Biochemist: What surface of the target does the binder cover?

Structural biologist: A patch of strands and loops, rich in aromatic and aliphatic side chains, on a beta/gamma crystallin from an unclassified Hyphomicrobiales bacterium. The binder is a nanobody. All structures and binding effects here are predictions, made by scoring modelled interfaces, and none is measured.

Biochemist: I have both sequences, numbered straight along each chain rather than by an antibody scheme.

Target: MNRYCALALLLFVGSWPAQAGSPADQGFRKLTGPQIRMVLVGKTFTDETHFSNRYKADGTIDGFSMGKKILNTWRIVTDELCITNSFGELCYAVWKKGTDVQLVYKYSDITLYGSIK

Starting nanobody: QVQLQESGGGLVQAGGSLRLSCAASGSDFIIIIMGWYRQAPGKEREQVAGITSKDYTYYADSVKGRFTISRDNDTVYLQMNSLKPEDTAVYYCAALAIDRRGGFQWQGYWGQGTQVTVSS

Predicted complex (target, then binder):
């Protein structure tokens, strides 16, 4: 019985498994706080089917999601986009590739996909 | 839409234990945070504990070391040990979920609540 094969597997359990689908693996670049503001102000983040949200310079978001008008606010904290609704504030790293944007919340596997128009 | 089903409340003597469970169900949602809130008579609802889909946890100072939150997929558990009369409250399961089709839209959902009564 090969005990060293079992021990080698235990040693490799400590190696970090690659996270499939990371924005960097897809060619996205993480934006700094100033870059997030420059990319979003006056623009619309949309997936063209379910939501369309215009980011205004005054910190409000005008938009619709699932056919409903939404009233959220936004701000930049360090290098994250923080969005506030009636349940609180969530902050996202913003990743961009061309017009494609991903919002990534680090405490979850959630990635929100869309584009800037 | 998300529906939350709570169980496990009841009457217990001080120093005792209870385990609350909450199962989330529904379609086209991604749960990002689940947790427990409580409300005692005449008081505002307060957060007790929370857990994210990556197993990051939060505890109110009043329950640290006594309560443990855990999850298995879309079911969350609250193990409550060393219960005190001041833990008496209605405990509400809560979830923060994103509709897969809604982009950045997250919404909160509440269970109906389960009574926990701790007698001295």
């Amino acid at each position: 019985m090969n005990r060293y094969c079992a021990l080698a597997l235990l040693l490799f359990v400590g190696s970090w498994p690659a996270q499939a689908g990371s924005p960097a693996d897809q060619g996205f670049r993480k934006l700094t706080g100033p870059q997030i503001r420059m990319v979003l102000v006056g623009k619309t983040f949309t997936d063209e089917t379910h939501f369309s949200n215009r980011y205004k310079a005054d910190g409000t978001i005008d938009g619709f999601s699932m056919g409903k008008k939404i009233l959220n606010t936004w701000r930049i904290v360090t290098d994250e986009l923080c969005i506030t609704n009636s349940f609180g504030e969530l902050c996202y790293a913003v990743w961009k590739k061309g017009t494609d944007v991903q919002l990534v919340y680090k405490y979850s596997d959630i990635t929100l996909y869309g584009s800037i128009k | 839409q998300v529906q939350l089903q709570e169980s496990g409340g009841g009457l217990v003597q001080a120093g005792g234990s209870l385990r609350l469970s909450c199962a989330a169900s529904g379609s086209d949602f991604i749960i990002i945070i689940m947790g427990w809130y409580r409300q005692a008579p005449g008081k505002e609802r307060e957060q007790v504990a929370g857990i994210t889909s990556k197993d990051y946890t939060y505890y109110a100072d009043s329950v640290k070391g006594r309560f443990t939150i855990s999850r298995d997929n879309d079911t969350v558990y609250l193990q409550m040990n060393s219960l005190k009369p001041e833990d008496t409250a209605v405990y509400y399961c809560a979830a923060l979920a994103i509709d897969r089709r809604g982009g950045f839209q997250w919404q909160g959902y509440w269970g109906q609540g389960t009574q926990v009564t701790v007698s001295s």

The first swap is L96M, in CDR3. What does it do?

Structural biologist: The binder's Leu96 rests against the target's Leu90, and with methionine the predicted affinity is essentially unchanged. Met96 keeps that contact and reaches the target's Phe87, but contacts with its Met66 and Ile83 are lost elsewhere. Either hydrophobic side chain seems to serve, and the starting design stays.

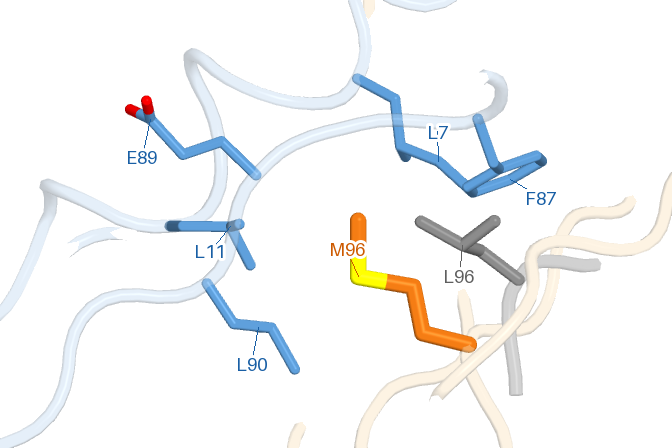
L96M near the target's Phe87 and Leu90, with the old side chain gray, the new one orange and target residues blue. These views use one predicted model apiece and draw its polar contacts as dashes; the text goes by what most predictions agree on, which may be fewer bonds.

Biochemist: What about Y56G/R101T?

Structural biologist: The binder's Tyr56, in CDR2, lies against the target's Tyr107, and its Arg101, in CDR3, against the target's Met66. The predicted effect is negative. The binder cannot be placed reliably, so there are no new contacts to read. Glycine removes an aromatic contact, but either swap could be responsible.

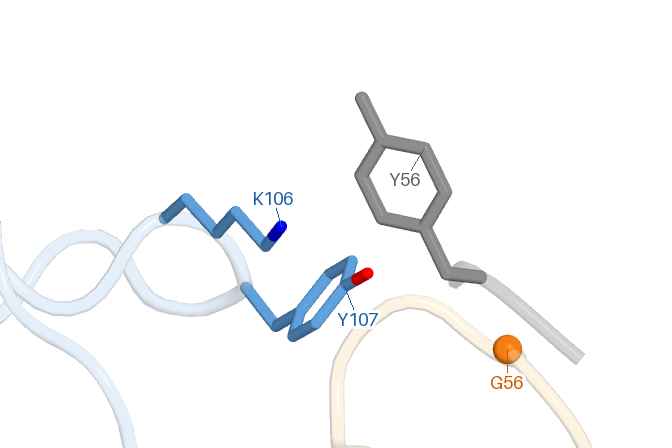
Y56G beside the target's Lys106 and Tyr107.

Biochemist: And I30G/Y56E?

Structural biologist: Ile30, in the binder's CDR1, has no consistent partner here, while Tyr56 has the target's Tyr107. This design is inferior by the score, and its placement is uncertain. A charged glutamate is probably a poor substitute for a ring, though the glycine might also loosen CDR1.

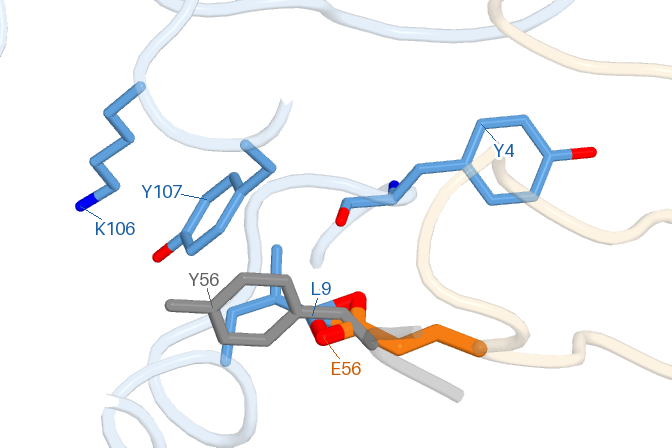
Y56E with the target's Tyr4, Leu9, Lys106 and Tyr107.

Biochemist: What does Y56T do alone?

Structural biologist: It replaces the same ring next to the target's Tyr107, and is predicted to impair binding. No dependable pose emerges, but this time the effect belongs to position 56. I infer that a short, polar side chain cannot supply the broad face one tyrosine offers another.

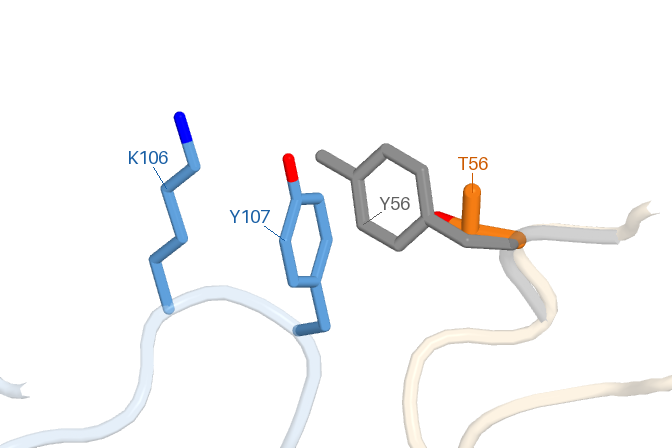
Y56T laid onto the earlier design's pose, near the target's Lys106 and Tyr107.

Biochemist: How does W106R fare?

Structural biologist: Trp106, in the binder's CDR3, touches the target's Ile83, Asn85, Leu90 and Tyr92, and hydrogen-bonds with Asn85, partly through backbone. Predicted affinity decreases, and the complex has no trustworthy arrangement. Arginine likely suffers from bringing a charge to a mostly hydrophobic spot that suits a flat indole.

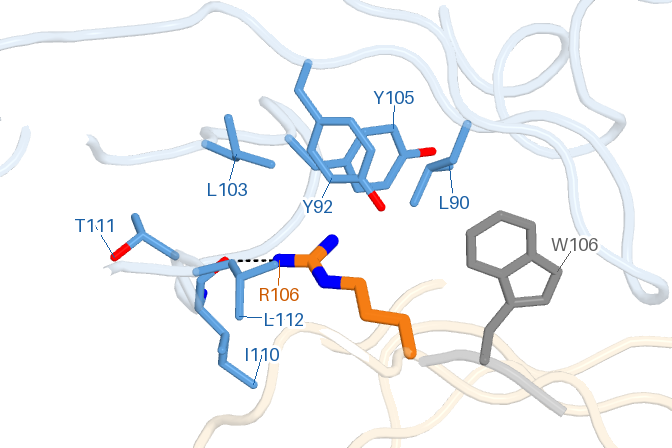
W106R among target residues including Leu90, Tyr92, Leu103 and Ile110.

Biochemist: What happens with D99P?

Structural biologist: Asp99, in the binder's CDR3, only grazes the target's Met66. The predicted effect is positive, making this the best design so far. Proline has no lasting target contact, but the loop rearranges. The binder's Phe104 reaches the target's Phe45 and takes over from Gly102 in making a backbone hydrogen bond to the target's Ser65. Trp106 adds the target's Thr84, while Arg101 eases off Met66. Proline restricts the backbone, so it may favor a loop shape that seats Phe104 better.

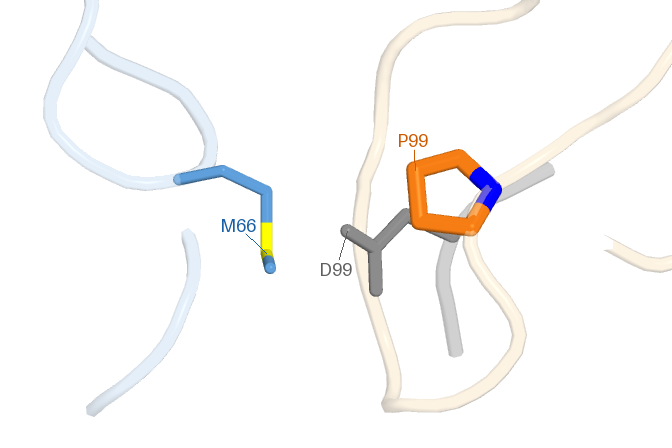
D99P near the target's Met66.

Biochemist: With Pro99 carried forward, what about R101Q/W106N?

Structural biologist: The binder's Arg101 now just brushes the target's His50 and Met66, whereas Trp106 lies along Ile83, Thr84, Asn85, Glu89 and Leu90, still hydrogen-bonded to Asn85. Predicted affinity decreases sharply, with no reliable pose. I suspect the tryptophan's loss, since asparagine covers much less surface, but the swaps are not separated.

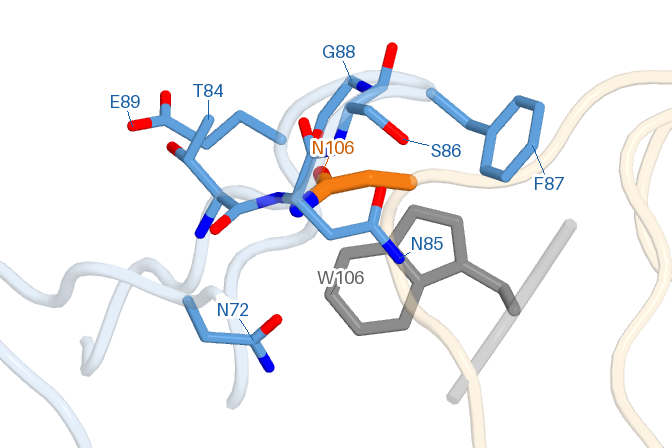
W106N laid onto the earlier design's pose, near the target's Asn72 and its stretch from Thr84 to Glu89.

Biochemist: And Y56L/G108T?

Structural biologist: The binder's Tyr56 still meets the target's Tyr107, and Gly108, in CDR3, skims the target's Phe87. The pair is far inferior by the score, and the binding geometry is unresolved. Leucine may be no replacement for a ring despite being hydrophobic, or threonine may strain a backbone that suits glycine.

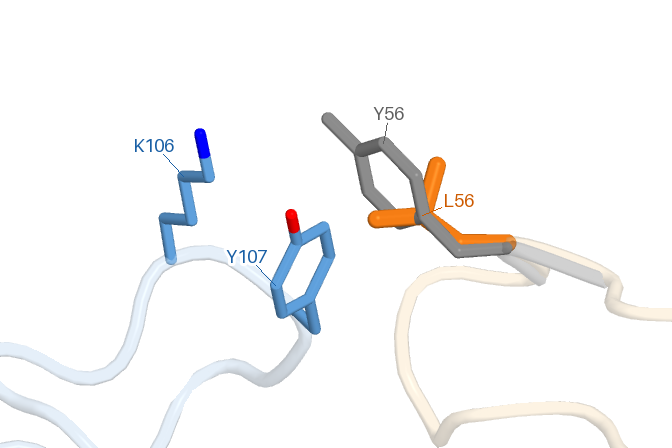
Y56L laid onto the earlier design's pose, beside the target's Lys106 and Tyr107.

Biochemist: What does Q107Y do?

Structural biologist: Gln107, in the binder's CDR3, sits against Phe87 on a target loop. The swap is predicted to improve binding, and gives the best design so far. The binder's new tyrosine keeps that partner, and a ring plausibly suits phenylalanine better than a polar amide does. Elsewhere, the binder's Ser53 gains a hydrogen bond to the target's Ser108, and its framework Tyr37 touches the target's Leu7, so the benefit may not all be local.

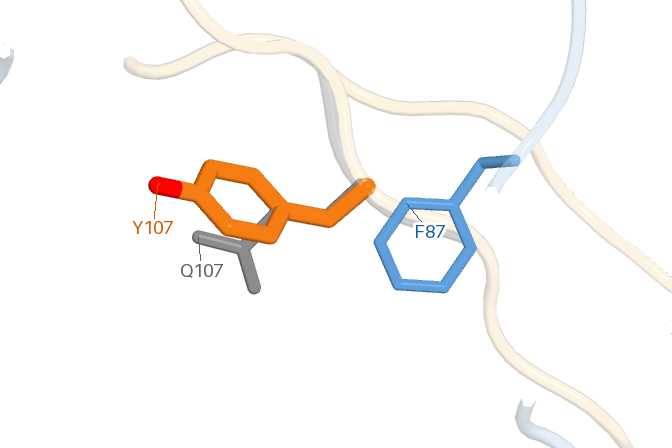
Q107Y at the target's Phe87, with the old binder laid onto the new pose.

Biochemist: Starting from that design, how about Y107W?

Structural biologist: The binder's Tyr107 leans on the target's Phe87, and with tryptophan there the predicted affinity decreases. Trp107 touches the same residue, so the contacts don't explain the drop. Perhaps the larger ring fits less comfortably. Tyrosine stays.

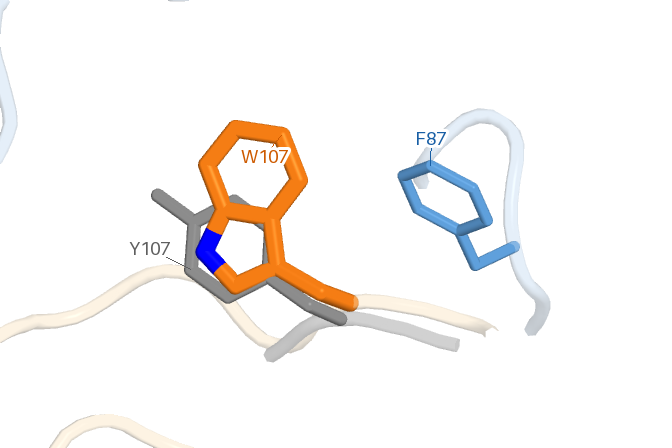
Y107W against the target's Phe87.

Biochemist: What about I30R?

Structural biologist: In the best design so far, the binder's Ile30 touches the target's Ile110. The predicted effect is neutral. Arg30 makes only glancing contact with the target's Asp109 and Ile110, and forms no salt bridge. This position seems peripheral, and isoleucine is retained.

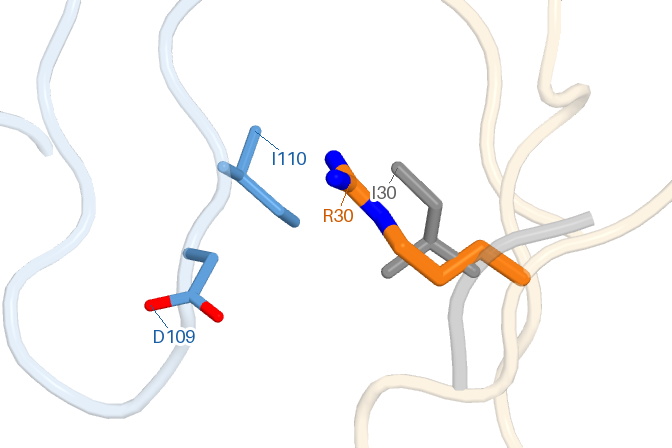
I30R near the target's Asp109 and Ile110.

Biochemist: And I98L/G102L, both in CDR3?

Structural biologist: The binder's Ile98 contacts the target's Ile110, while Gly102 lightly touches its Asp47 and His50. Together the swaps are predicted to impair binding. Leu98 keeps Ile110 and Leu102 finds the target's Met66, but CDR1 shifts: Ile30 leaves Ile110, and Ile32 trades the target's Ser108 for its Tyr105. The new contacts may come at the cost of overall fit, though I cannot assign that to either leucine.

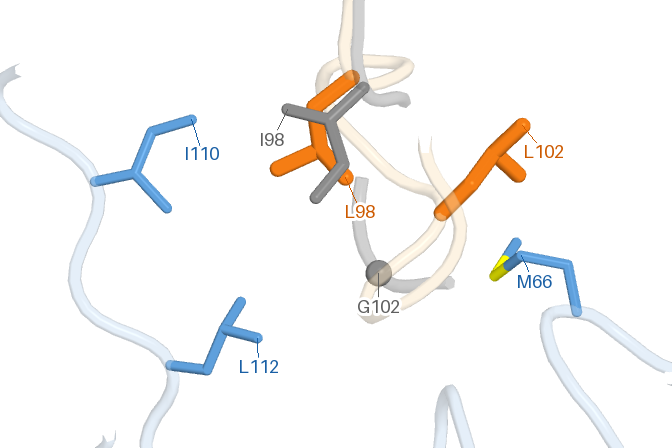
I98L/G102L with the target's Met66, Ile110 and Leu112, the old binder laid onto the new pose.

Biochemist: How does I32M/G103P fare?

Structural biologist: Ile32, in the binder's CDR1, touches the target's Leu90, Ser108 and Ile110. Gly103, in CDR3, lies loosely among the target's His50, Phe51, Ser65, Met66 and Leu112. The predicted effect is strongly negative. Met32 exchanges Ser108 for the target's Tyr105, and Pro103 presses against Ser65 and Met66. Despite some gains elsewhere, the backbone hydrogen bonds from the binder's Arg101 to His50 and Phe104 to Ser65 disappear. Proline may distort this stretch, though methionine could contribute.

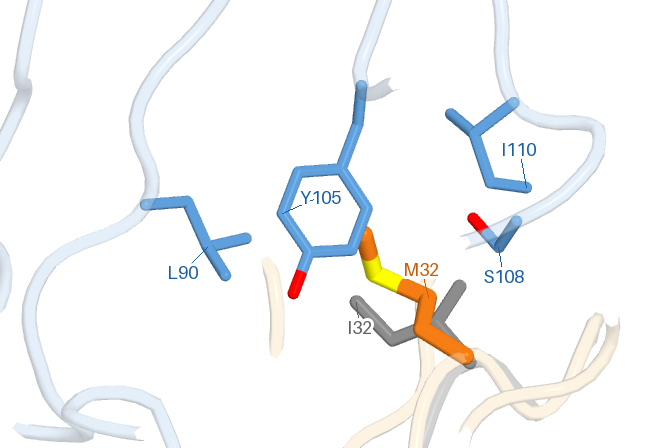
I32M with the target's Leu90, Tyr105, Ser108 and Ile110.

Biochemist: What about I98F/R101D?

Structural biologist: The binder's Ile98 lies against the target's Ile110, and Arg101 has that backbone hydrogen bond to His50. Predicted affinity increases, and this becomes the best design so far. Phe98 spans the target's Leu90 and Ile110, Asp101 rests on its Met66, and the binder's Phe104 extends to its Leu103, although Ser53 loses its hydrogen bond. A ring bridging hydrophobic residues is an appealing explanation, but neither swap is isolated, so both go forward with shared credit.

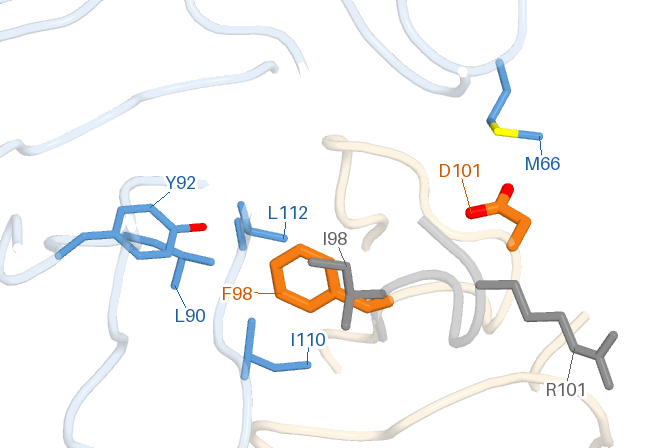
I98F/R101D with the target's Met66, Leu90, Tyr92, Ile110 and Leu112.

Biochemist: On that background, what does I32V do?

Structural biologist: It shortens the binder side chain touching the target's Leu90, Ser108 and Ile110. The design is about level by the score. Val32 keeps Ser108 and Ile110 and lets go of Leu90, which may matter little with Phe98 also covering it. Isoleucine remains.

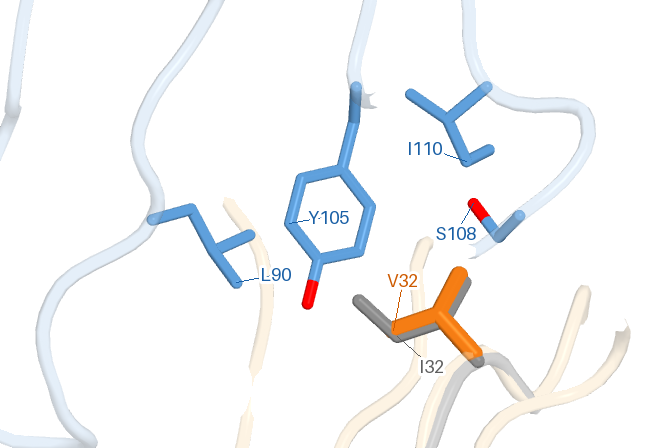
I32V with the target's Leu90, Tyr105, Ser108 and Ile110.

Biochemist: And I32H?

Structural biologist: From the same isoleucine, with the same partners, this swap has a negative predicted effect. His32 hydrogen-bonds to the target's Ser108 and touches its Asp109 and Ile110. Other contacts appear too, but the binder's Lys54 loses its salt bridge to Asp109, Ile30 leaves Ile110, and Phe104 leaves Leu103. A polar ring apparently fits here less well than a compact aliphatic group, even with a new hydrogen bond.

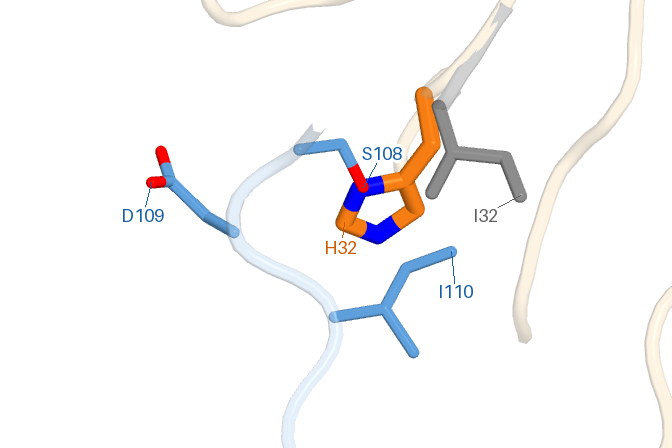
I32H with the target's Ser108, Asp109 and Ile110, the old binder laid onto the new pose.

Biochemist: What happens with G103P/G108L?

Structural biologist: Both binder glycines make light contact, Gly103 around the target's His50, Phe51, Ser65, Met66 and Leu112, and Gly108 at its Phe87. The pair is predicted to impair binding severely. Pro103 meets Leu112 and Leu108 meets Phe87, yet the binder's Phe104 loses the target's Phe45 and the hydrogen bond to Ser65. That bond also vanishes in the earlier Pro103 design, which casts suspicion on proline without clearing Leu108.

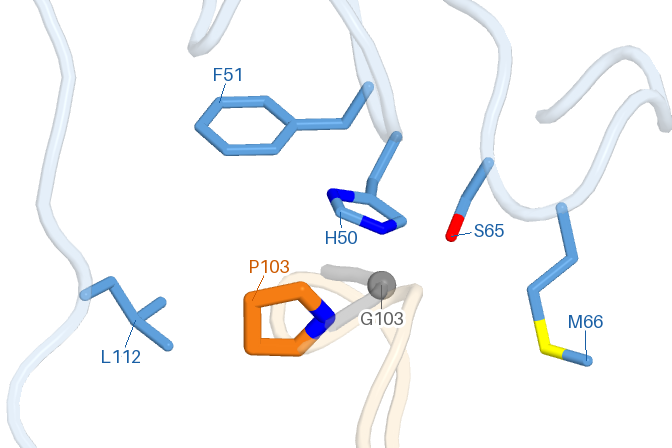
G103P with the target's His50, Phe51, Ser65, Met66 and Leu112.

Biochemist: And S53V/G103L?

Structural biologist: Ser53, in the binder's CDR2, skirts the target's Tyr107, Ser108 and Asp109, and Gly103 has the same light contacts. Predicted affinity decreases greatly. Val53 settles against Ser108, while Leu103 only brushes the target's Leu112. The binder's Phe104 shifts toward the target's His50 and Met66, giving up Phe45, Ile83 and the Ser65 bond. Glycine's small size or backbone freedom may be what lets Phe104 settle, although position 103 never changes alone.

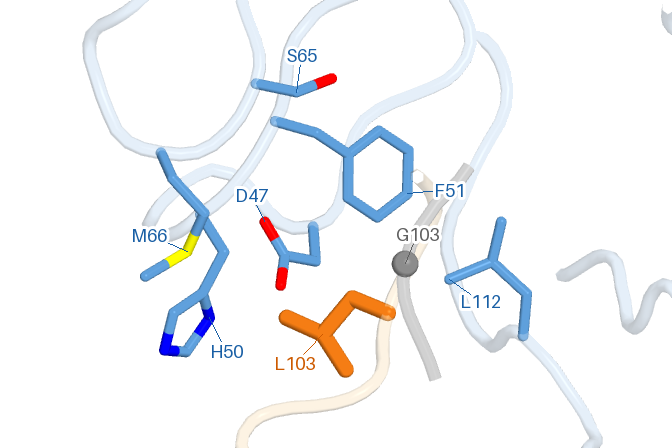
G103L with the target's Asp47, His50, Phe51, Ser65, Met66 and Leu112.

Biochemist: What does K54H do?

Structural biologist: Lys54, in the binder's CDR2, runs along the target's Tyr107, Ser108 and Asp109, with a hydrogen bond to the Ser108 backbone and a salt bridge to Asp109. Predicted affinity holds about steady. His54 covers the same residues and hydrogen-bonds to Asp109 and to the target's backbone from Lys106 to Ser108. Those bonds probably compensate for the salt bridge. Lysine stays.

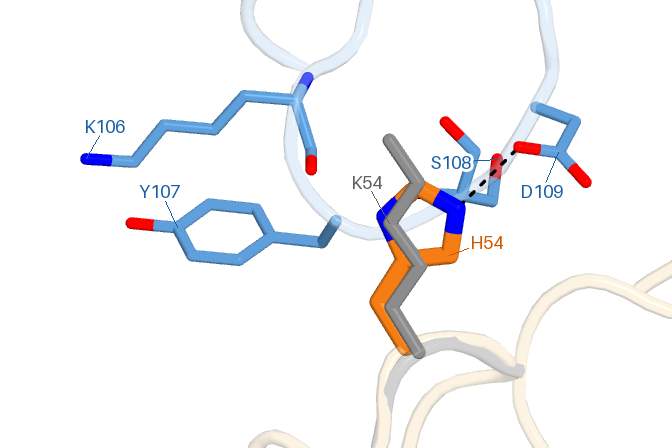
K54H beside the target's Lys106, Tyr107, Ser108 and Asp109.

Biochemist: Which design is best overall?

Structural biologist: The one carrying I98F/D99P/R101D/Q107Y, all in CDR3. It is far superior to the start by the score, and its interface is predicted with confidence.

Its sequence is: QVQLQESGGGLVQAGGSLRLSCAASGSDFIIIIMGWYRQAPGKEREQVAGITSKDYTYYADSVKGRFTISRDNDTVYLQMNSLKPEDTAVYYCAALAFPRDGGFQWYGYWGQGTQVTVSS

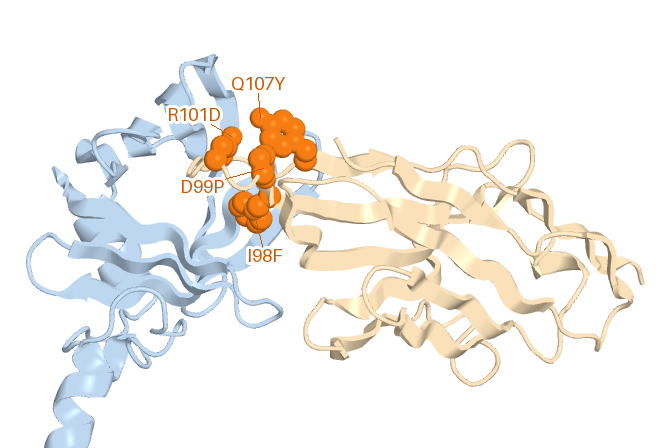
The whole final complex, with the target pale blue, the binder pale orange and side chains that differ from the start as orange spheres.

Biochemist: So what does this target want from a binder?

Structural biologist: The predictions favor aromatic side chains on a well-shaped CDR3. The binder's Phe104, never itself swapped, sits among the target's Phe45, Phe51, Ile83, Leu103 and Leu112, with a backbone hydrogen bond to Ser65. Trp106 covers the target's Ile83 and Leu90 and hydrogen-bonds to Asn85. Tyrosine at binder position 107 suits the target's Phe87 better than glutamine or tryptophan. Pro99 appears to shape the loop, and Phe98, bridging the target's Leu90 and Ile110, is favored together with Asp101.

Outside CDR3, they favor Tyr56 against the target's Tyr107, a compact aliphatic residue at 32 by its Ile110, and lysine or histidine at 54 to bond with the loop around its Asp109. Binder positions 30 and 96 show some latitude.

The predictions argue against replacing the binder's Tyr56 or Trp106 with small or charged residues, and against histidine at 32. Its glycines at 102, 103 and 108 are safest kept, though that evidence comes only from paired swaps. Extra contacts are best avoided when they come with Phe104 pulled out of place.